Client: The target is a gamma-glutamylcyclotransferase family protein from Bacillaceae, possibly one domain of it, and the binder is a nanobody.

Target sequence: MSSKSQIQDKNMKSSLVFVYGTLRKGESNHHLLAGTNCVNERAWINGTLYDTGQGYPALSLTPFGSVYGEVYEVDDKLISKLDQLEGYQFGRERNLYEREMKKIMTNDGLVETYIYTVDHNPSLCIKRIECGDWVNRS

Starting nanobody: EVKLVESGGGLVQPGGSLRLSCAASGSTLNNVFMGWYRQTPGKQRDLVADINSDGDDNYGDSVKGRFTISRDNTKNTVYLQMNSLKPEDTAVYYCYGLGVKRPSYWGQGTQVTVSS

Predicted starting complex, target first:
Amino acid sequence: MSSKSQIQDKNMKSSLVFVYGTLRKGESNHHLLAGTNCVNERAWINGTLYDTGQGYPALSLTPFGSVYGEVYEVDDKLISKLDQLEGYQFGRERNLYEREMKKIMTNDGLVETYIYTVDHNPSLCIKRIECGDWVNRS
Amino acid sequence: EVKLVESGGGLVQPGGSLRLSCAASGSTLNNVFMGWYRQTPGKQRDLVADINSDGDDNYGDSVKGRFTISRDNTKNTVYLQMNSLKPEDTAVYYCYGLGVKRPSYWGQGTQVTVSS
């Protein structure tokens, strides 16, 4: 614990988020991350990426396959906006996506980040994106 | 099929005021956030202000205390009151809306120029 934890400004908390779809650089919602620090431009997690057929991807955490993305440092206000984008609310019985904390692989080792997944809602898993990369899907 | 129509931009002297409005038409109230970003040539769009359907607002650091965002859910319209304008506020202001799992919607942009 650093000496800075003795400062009463608790609003300085930040978290890491792994993004694999419309929030990625060059994608339609990336502007929501404007001004944030991109901690890893190339990161991945074991799992399966799907095209939902609705203009966005879905991630299922499976022990095989790789899903590629980026890691950003975000504050609590931005997490709240991302939750609303993803259809997630803490304590709600049925969310479109669930926010989980998972270990993400990077070239510099493992990093714990928030991630939004659909393991609880497999109906979104329509068409597998075999390459695991939303941006480079062809 | 949401369309965003901005109005209220223009030329104003330093210290002056402008009021932008942005009306959403088409689909019903699916926009969780509505607001503005601004862009100067060669730079990324920066958040100016946005507000959710519950009235929770957010401001960019450079405009806090000078700009006020408000929302009229019955008209699907957001308003940006810009006071104490500075030359640094010169930019194209883009209205935007954000719905659950939808791509952000953008207006065509309105030019705000602060110059004597």
């Amino acid at each position: 614990m650093s000496s800075k934890s003795q400062i009463q400004d608790k609003n300085m908390k930040s978290s890491l988020v792994f993004v694999y779809g419309t929030l990625r650089k060059g994608e339609s919602n990336h502007h929501l991350l404007a001004g944030t620090n991109c901690v890893n431009e190339r990161a991945w997690i074991n799992g399966t990426l799907y095209d939902t057929g609705q203009g966005y991807p879905a991630l299922s955490l499976t022990p095989f396959g790789s899903v590629y993305g980026e890691v950003y440092e975000v504050d609590d206000k931005l997490i709240s906006k991302l939750d609303q984008l993803e259809g997630y609310q803490f304590g709600r019985e049925r969310n479109l996506y669930e926010r989980e904390m998972k270990k993400i692989m990077t070239n510099d080792g493992l990093v714990e980040t928030y991630i939004y997944t659909v393991d609880h809602n497999p109906s979104l898993c329509i068409k597998r994106i075999e390459c695991g990369d939303w941006v480079n899907r062809s | 099929e949401v369309k965003l129509v901005e109005s209220g931009g223009g030329l104003v002297q330093p210290g002056g005021s402008l009021r932008l409005s942005c009306a959403a038409s088409g689909s019903t109230l699916n926009n969780v956030f509505m607001g503005w970003y601004r862009q100067t040539p060669g730079k990324q769009r920066d958040l100016v202000a946005d507000i959710n359907s519950d009235g929770d607002d957010n401001y960019g650091d450079s405009v806090k205390g000078r700009f006020t965002i408000s929302r009229d859910n019955t008209k699907n319209t957001v308003y940006l009151q810009m006071n104490s304008l500075k030359p640094e506020d010169t930019a194209v202001y883009y209205c935007y809306g954000l719905g659950v799992k939808r791509p952000s919607y953008w207006g065509q942009g309105t030019q705000v120029t602060v110059s004597s």

What does the site look like?

Consultant: The target's helices supply His31, Leu32, Lys77, Lys81, Gln84, Leu85 and Glu86, while its loops add Ser28, Asn29, Tyr56, Gly87, Leu96 and Tyr97, among others. Every structure and outcome here is a computed prediction, not a measurement. Swaps are always in the nanobody, numbered sequentially rather than by an antibody scheme. Each trial is compared with the parent sequence, the best design so far.

Client: If F33Q and S104W were made, would binding suffer?

Consultant: Yes, predicted binding would suffer. In CDR1, Phe33 rests against the target's Lys81 and Gln84, and in CDR3, Ser104 hydrogen-bonds to the target's Asn29 and His31. The variant has no reliable placement. Losing the ring or replacing a small hydroxyl side chain with a bulky one could each be responsible.

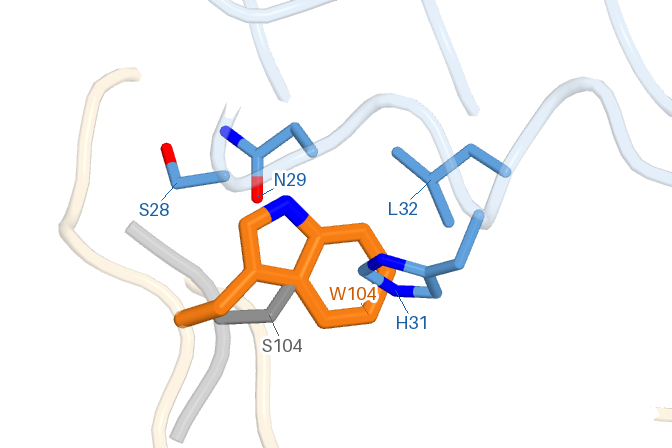
S104W, overlaid on the parent's pose near target Asn29 and His31, with the old side chain gray, the new one orange and target residues blue. Only one of the repeated predictions is pictured each time, with dashes for its possible hydrogen bonds; the description keeps to bonds found in a majority of the models.

Client: Do F33I, L98M and P103R make a gain-of-affinity combination?

Consultant: No, they reduce predicted affinity, and the docking becomes uncertain. The parent's Leu98, in CDR3, lies against the target's Leu32 and Leu85, while Pro103 only grazes the target's Ser28 and Asn29. Removing Phe33's ring or proline's backbone restraint might matter, but the three swaps cannot be separated.

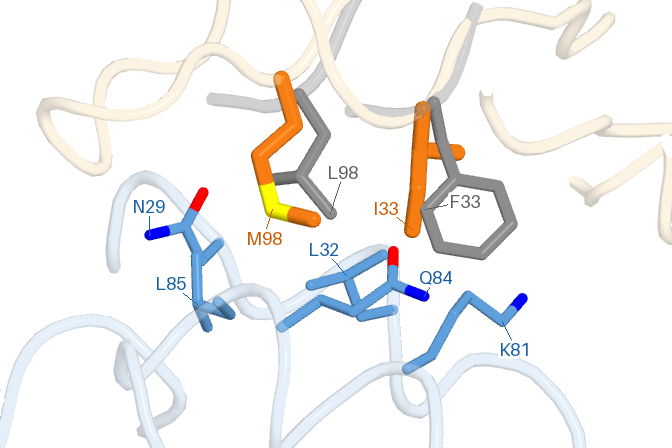
L98M and F33I beside target Leu32, Lys81, Gln84 and Leu85.

Client: If we make V100L and P103S, do we lose affinity?

Consultant: Yes, predicted affinity falls, with no dependable pose. Val100 in CDR3 merely brushes the target's Gln84, Leu85, Gly87 and Leu96, and Pro103's contacts are just as light. They don't explain the loss, though a change in loop shape might.

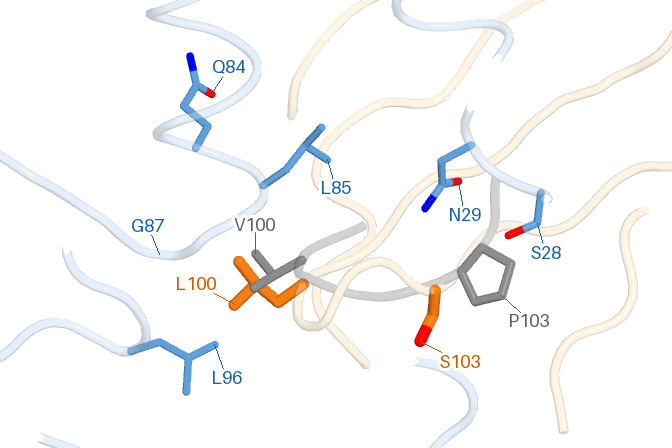
V100L and P103S near target Ser28, Asn29, Leu85 and Leu96.

Client: Do F33Y and R102L weaken or strengthen binding?

Consultant: They strengthen it in the model, and both enter the parent sequence. Tyr33 keeps an aromatic ring against the target's Lys81, though it lies less closely against Gln84. In CDR3, Arg102's backbone hydrogen bond to the target's Asn29 gives way to Leu102's light touch on Asn29 and Leu85. The binder's Leu98 now reaches Lys81 too. With contacts both gained and lost, the source of the improvement is unclear.

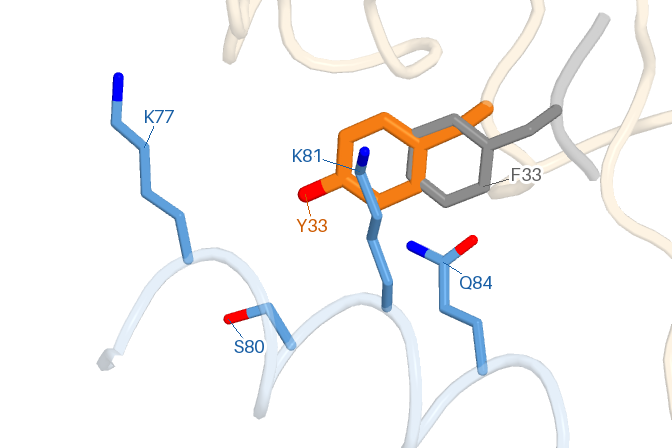
F33Y beside target Lys77, Ser80, Lys81 and Gln84.

Client: Are L98D and K101W expected to be affinity-enhancing or affinity-reducing?

Consultant: They are expected to be strongly reducing, and no convincing complex emerges. Lys101 in CDR3 forms a salt bridge with the target's Glu86, lies against Tyr56, Leu96 and Tyr97, and shares a backbone hydrogen bond with Leu85. Tryptophan cannot supply that charge, while Asp98 would bring a charge to the target's leucines. Either mismatch could be costly.

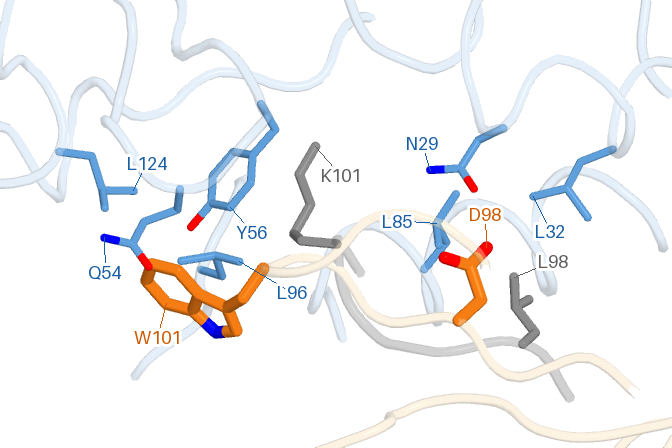
K101W and L98D near target Leu32, Tyr56, Leu85 and Leu96.

Client: If Y33L and L98F were made, would binding suffer?

Consultant: Yes, it is predicted to suffer badly. The parent's Tyr33 and Leu98 both lean on the target's Lys81, with Leu98 also meeting Leu32 and Leu85, whereas the variant finds no trustworthy pose. Both replacements are hydrophobic, so shape may be the problem: one ring disappears and another arrives where room could be limited.

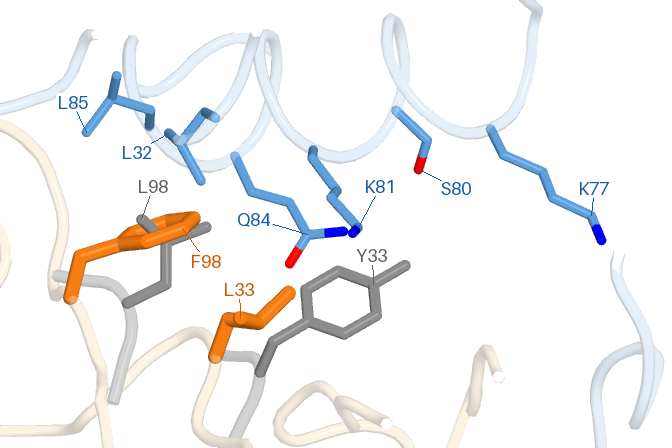
L98F and Y33L beside target Leu32, Lys81 and Leu85.

Client: Are Y33R and D50V a gain-of-affinity pair?

Consultant: No, they sharply reduce predicted affinity and leave the placement unresolved. The parent holds the target's Lys81 through Tyr33's ring and a salt bridge from Asp50 in CDR2. These swaps remove the negative partner and add a positive charge nearby, which plausibly suits a lysine poorly.

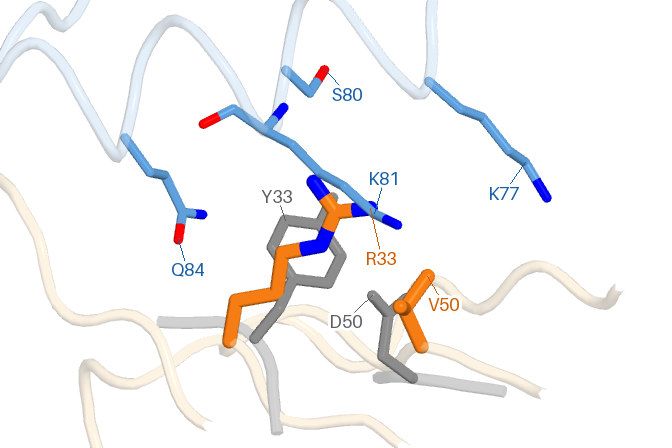
Y33R and D50V, overlaid on the parent's pose near target Lys77, Lys81 and Gln84.

Client: If we make Y96F and V100A, do we lose affinity?

Consultant: Yes, predicted affinity falls steeply, and the pose is in doubt. The binder's Tyr96, in CDR3, sits against the target's His31 and hydrogen-bonds to it. Phenylalanine lacks the hydroxyl, while alanine shrinks Val100's already light contact around the target's Leu85. Either loss may contribute.

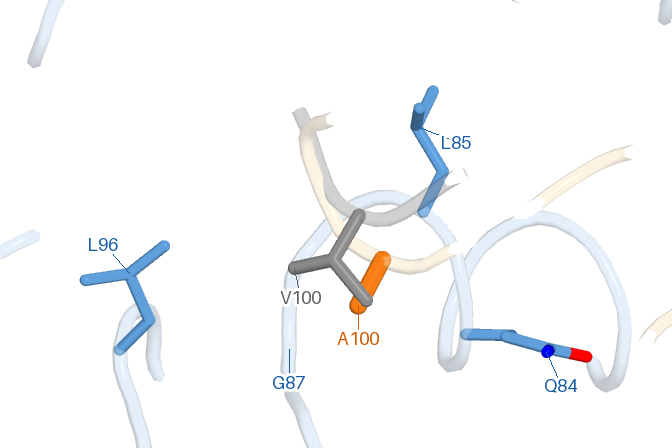
V100A near target Gln84, Leu85, Gly87 and Leu96.

Client: Do V32I and L98M weaken or strengthen binding?

Consultant: They strengthen predicted binding, and both join the parent sequence. In CDR1, Val32 only skims the target's Gln84, but the larger Ile32 settles against it. Met98 keeps the target's Leu32 and Leu85 while giving up Lys81. Framework Tyr37 gains a hydrogen bond to the target's His31 backbone, and Leu102's backbone gains one to Asn29. A closer overall fit may explain the gain. L98M also appeared in a losing trial, so the accompanying residues matter.

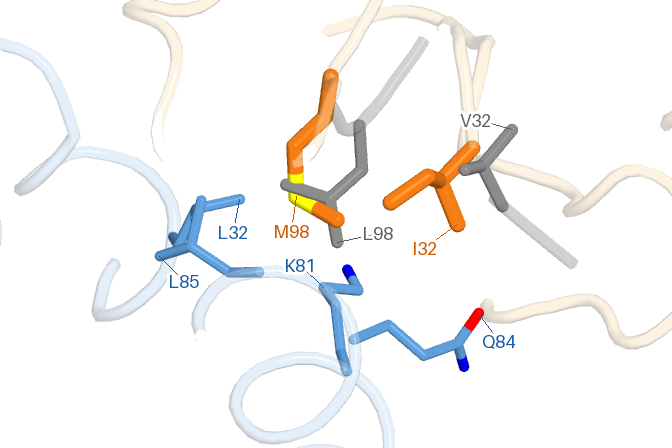
L98M and V32I beside target Leu32, Lys81, Gln84 and Leu85.

Client: Are Y33V, D57G and K101N expected to enhance or reduce affinity?

Consultant: They are expected to reduce it greatly, with no credible docking. In this parent, Tyr33 meets the target's Lys81 and hydrogen-bonds to Gln84, while Asp57 in CDR2 makes a backbone hydrogen bond with the target's Lys77. Valine drops the ring and hydroxyl, glycine may loosen CDR2, and asparagine lacks Lys101's reach and charge toward the target's Glu86. No single swap can be blamed.

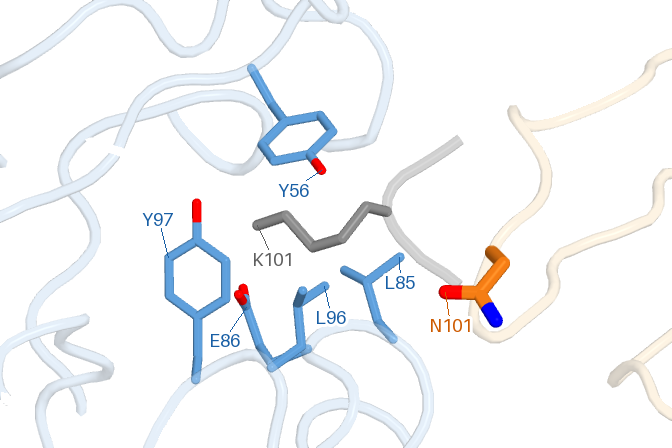
K101N, overlaid on the parent's pose near target Tyr56, Glu86, Leu96 and Tyr97.

Client: If D50Q and D57E were made, would binding suffer?

Consultant: Yes, modelled binding would suffer severely, and the complex loses its defined arrangement. Neutral glutamine cannot replace Asp50's salt bridge to the target's Lys81. Glu57 keeps its charge, but its extra length might disturb the backbone bond with the target's Lys77.

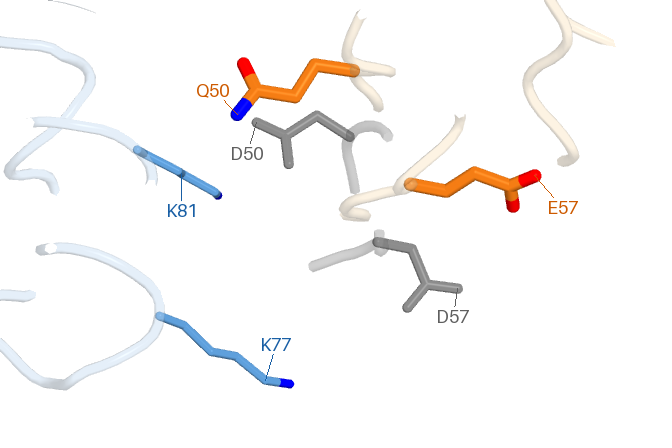
D50Q and D57E beside target Lys77 and Lys81.

Client: Do D57E and Y96A amount to a gain in affinity?

Consultant: No, predicted affinity drops heavily, again without a secure pose. The binder's Tyr96 now only grazes the target's His31, Leu32 and Lys81, so its contacts explain little, although alanine could leave a cavity. D57E recurs from the previous trial, which makes it suspect without isolating it.

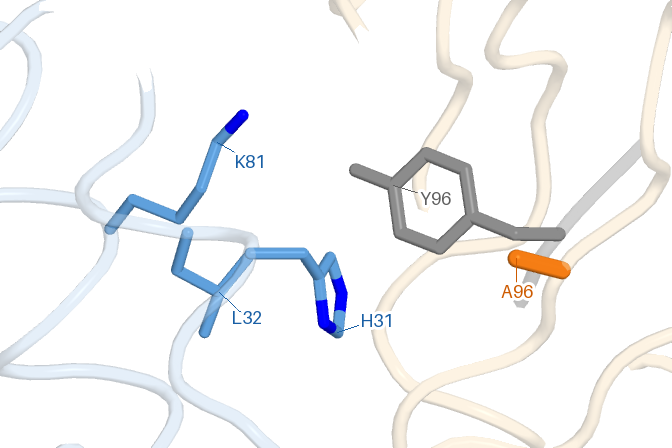
Y96A near target His31, Leu32 and Lys81.

Client: If we make N58A and L102F, do we lose affinity?

Consultant: Yes, predicted affinity falls, though a pose survives. Asn58 in CDR2 lightly touches the target's Lys77 and Lys81, whereas alanine makes no lasting contact. Phe102 loses Leu102's backbone hydrogen bond to the target's Asn29, just brushing Asn29 and Leu85. The binder's Pro103 comes to rest on the target's Ser28, apparently too little to compensate.

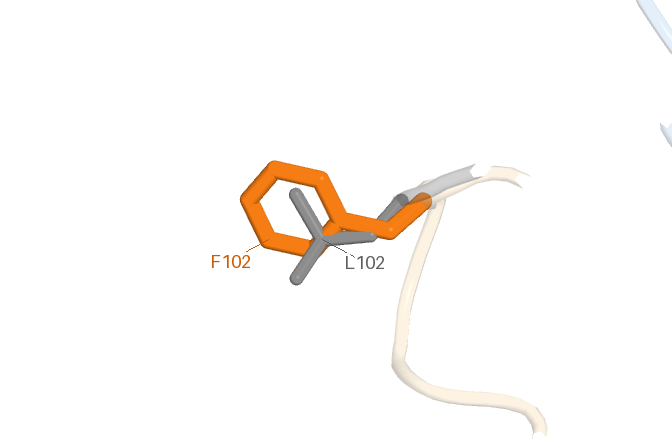
L102F, with no target residue close enough to be drawn.

Client: Do D50A and V100A weaken or strengthen binding?

Consultant: They weaken it greatly in the prediction, leaving no firm placement. Ala50 cannot form the salt bridge to the target's Lys81, and Ala100 offers less surface toward the target's Leu85 and Leu96. Each replacement of Asp50 has accompanied a large loss, which suggests its charge matters, although another swap is always present.

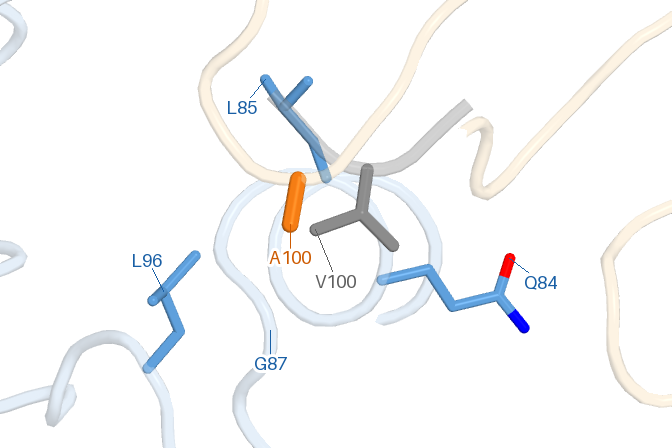
V100A beside target Gln84, Leu85, Gly87 and Leu96.

Client: Are S53I, G99R and V100I expected to be affinity-enhancing or affinity-reducing?

Consultant: They are expected to be strongly enhancing, and all three enter the parent sequence. Their own contacts don't explain it. Position 53 in CDR2 has no persistent target contact either way, Arg99 grazes the target's Leu85 as glycine did, and Ile100 keeps valine's light touches.

The changes appear in their neighbors. Met98 now lies against the target's Gln84, Leu102 meets Tyr56, and Lys101's backbone hydrogen-bonds to Asn29, while the binder's Ser104 loses its bonds to Asn29. Replacing a flexible glycine and enlarging position 100 may help seat CDR3, but that is an inference.

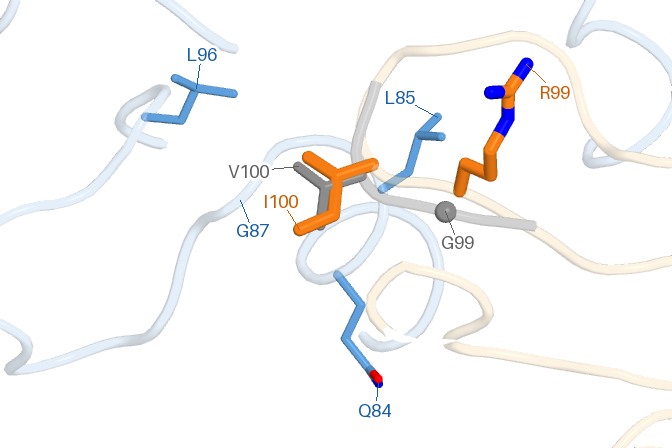
V100I and G99R near target Gln84, Leu85, Gly87 and Leu96.

Client: If Y33R and Y96F were made, would binding suffer?

Consultant: Yes, predicted binding would suffer. Tyr33 rests on the target's Lys81 and Gln84, and Arg33 keeps the Lys81 contact while hydrogen-bonding to Gln84. However, the binder's Tyr96 lies against the target's Leu32, Phe96 holds no consistent contact, and Met98 slips off Lys81. The lost packing may outweigh the hydrogen bond.

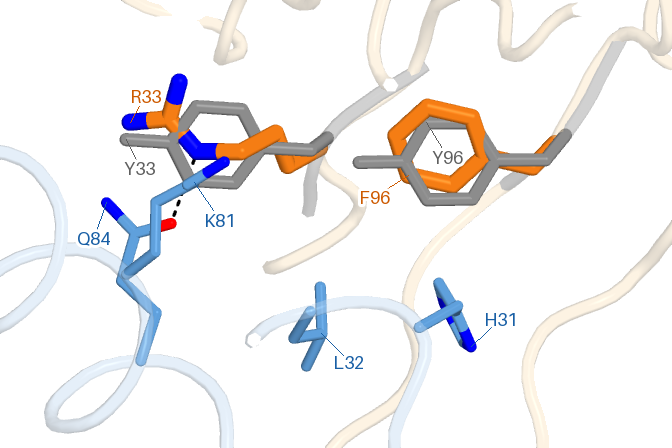
Y33R and Y96F near target His31, Leu32, Lys81 and Gln84.

Client: Which design comes out best?

Consultant: The one carrying V32I, F33Y, S53I, L98M, G99R, V100I and R102L. It is predicted to bind far better than the start, with a confidently modelled interface.

Final nanobody: EVKLVESGGGLVQPGGSLRLSCAASGSTLNNIYMGWYRQTPGKQRDLVADINIDGDDNYGDSVKGRFTISRDNTKNTVYLQMNSLKPEDTAVYYCYGMRIKLPSYWGQGTQVTVSS

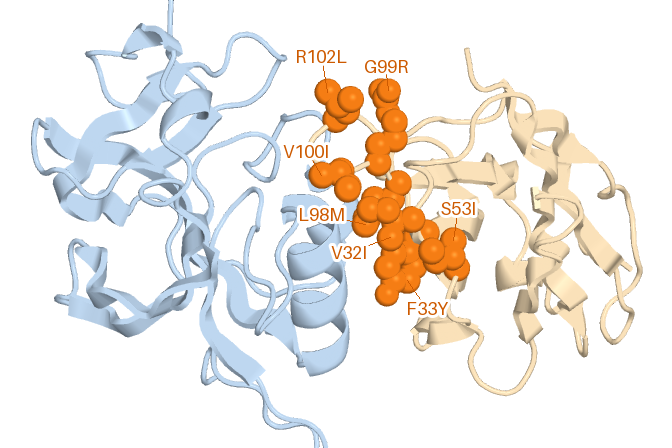
The whole final complex, with the target pale blue, the binder pale orange and side chains that differ from the start as orange spheres.

Client: So what does this target want from a binder?

Consultant: The predictions favor complementary charges surrounded by well-fitted packing. Binder Asp50 pairs with the target's Lys81, and binder Lys101 pairs with Glu86 while lying against Tyr56, Leu96 and Tyr97. They favor an aromatic residue at 33 against the target's Lys81 and Gln84, isoleucine at 32 against Gln84, and a flexible hydrophobic side chain such as Met98 across Leu32 and Leu85.

Around the target's His31 and Leu32, the favored design keeps Tyr37, Tyr96, Ser104 and Trp106. Backbone bonds from its Asp57 to the target's Lys77, and from Lys101 and Leu102 to Asn29, suggest loop shape matters too, as does the gain with Ile53, Arg99 and Ile100.

The predictions argue against neutralizing 50 or 101, removing the ring at 33, replacing Asp57, Tyr96 or Pro103, putting a charge or ring at 98, or shrinking 100. Since every trial combines swaps, these preferences are inferred from combinations.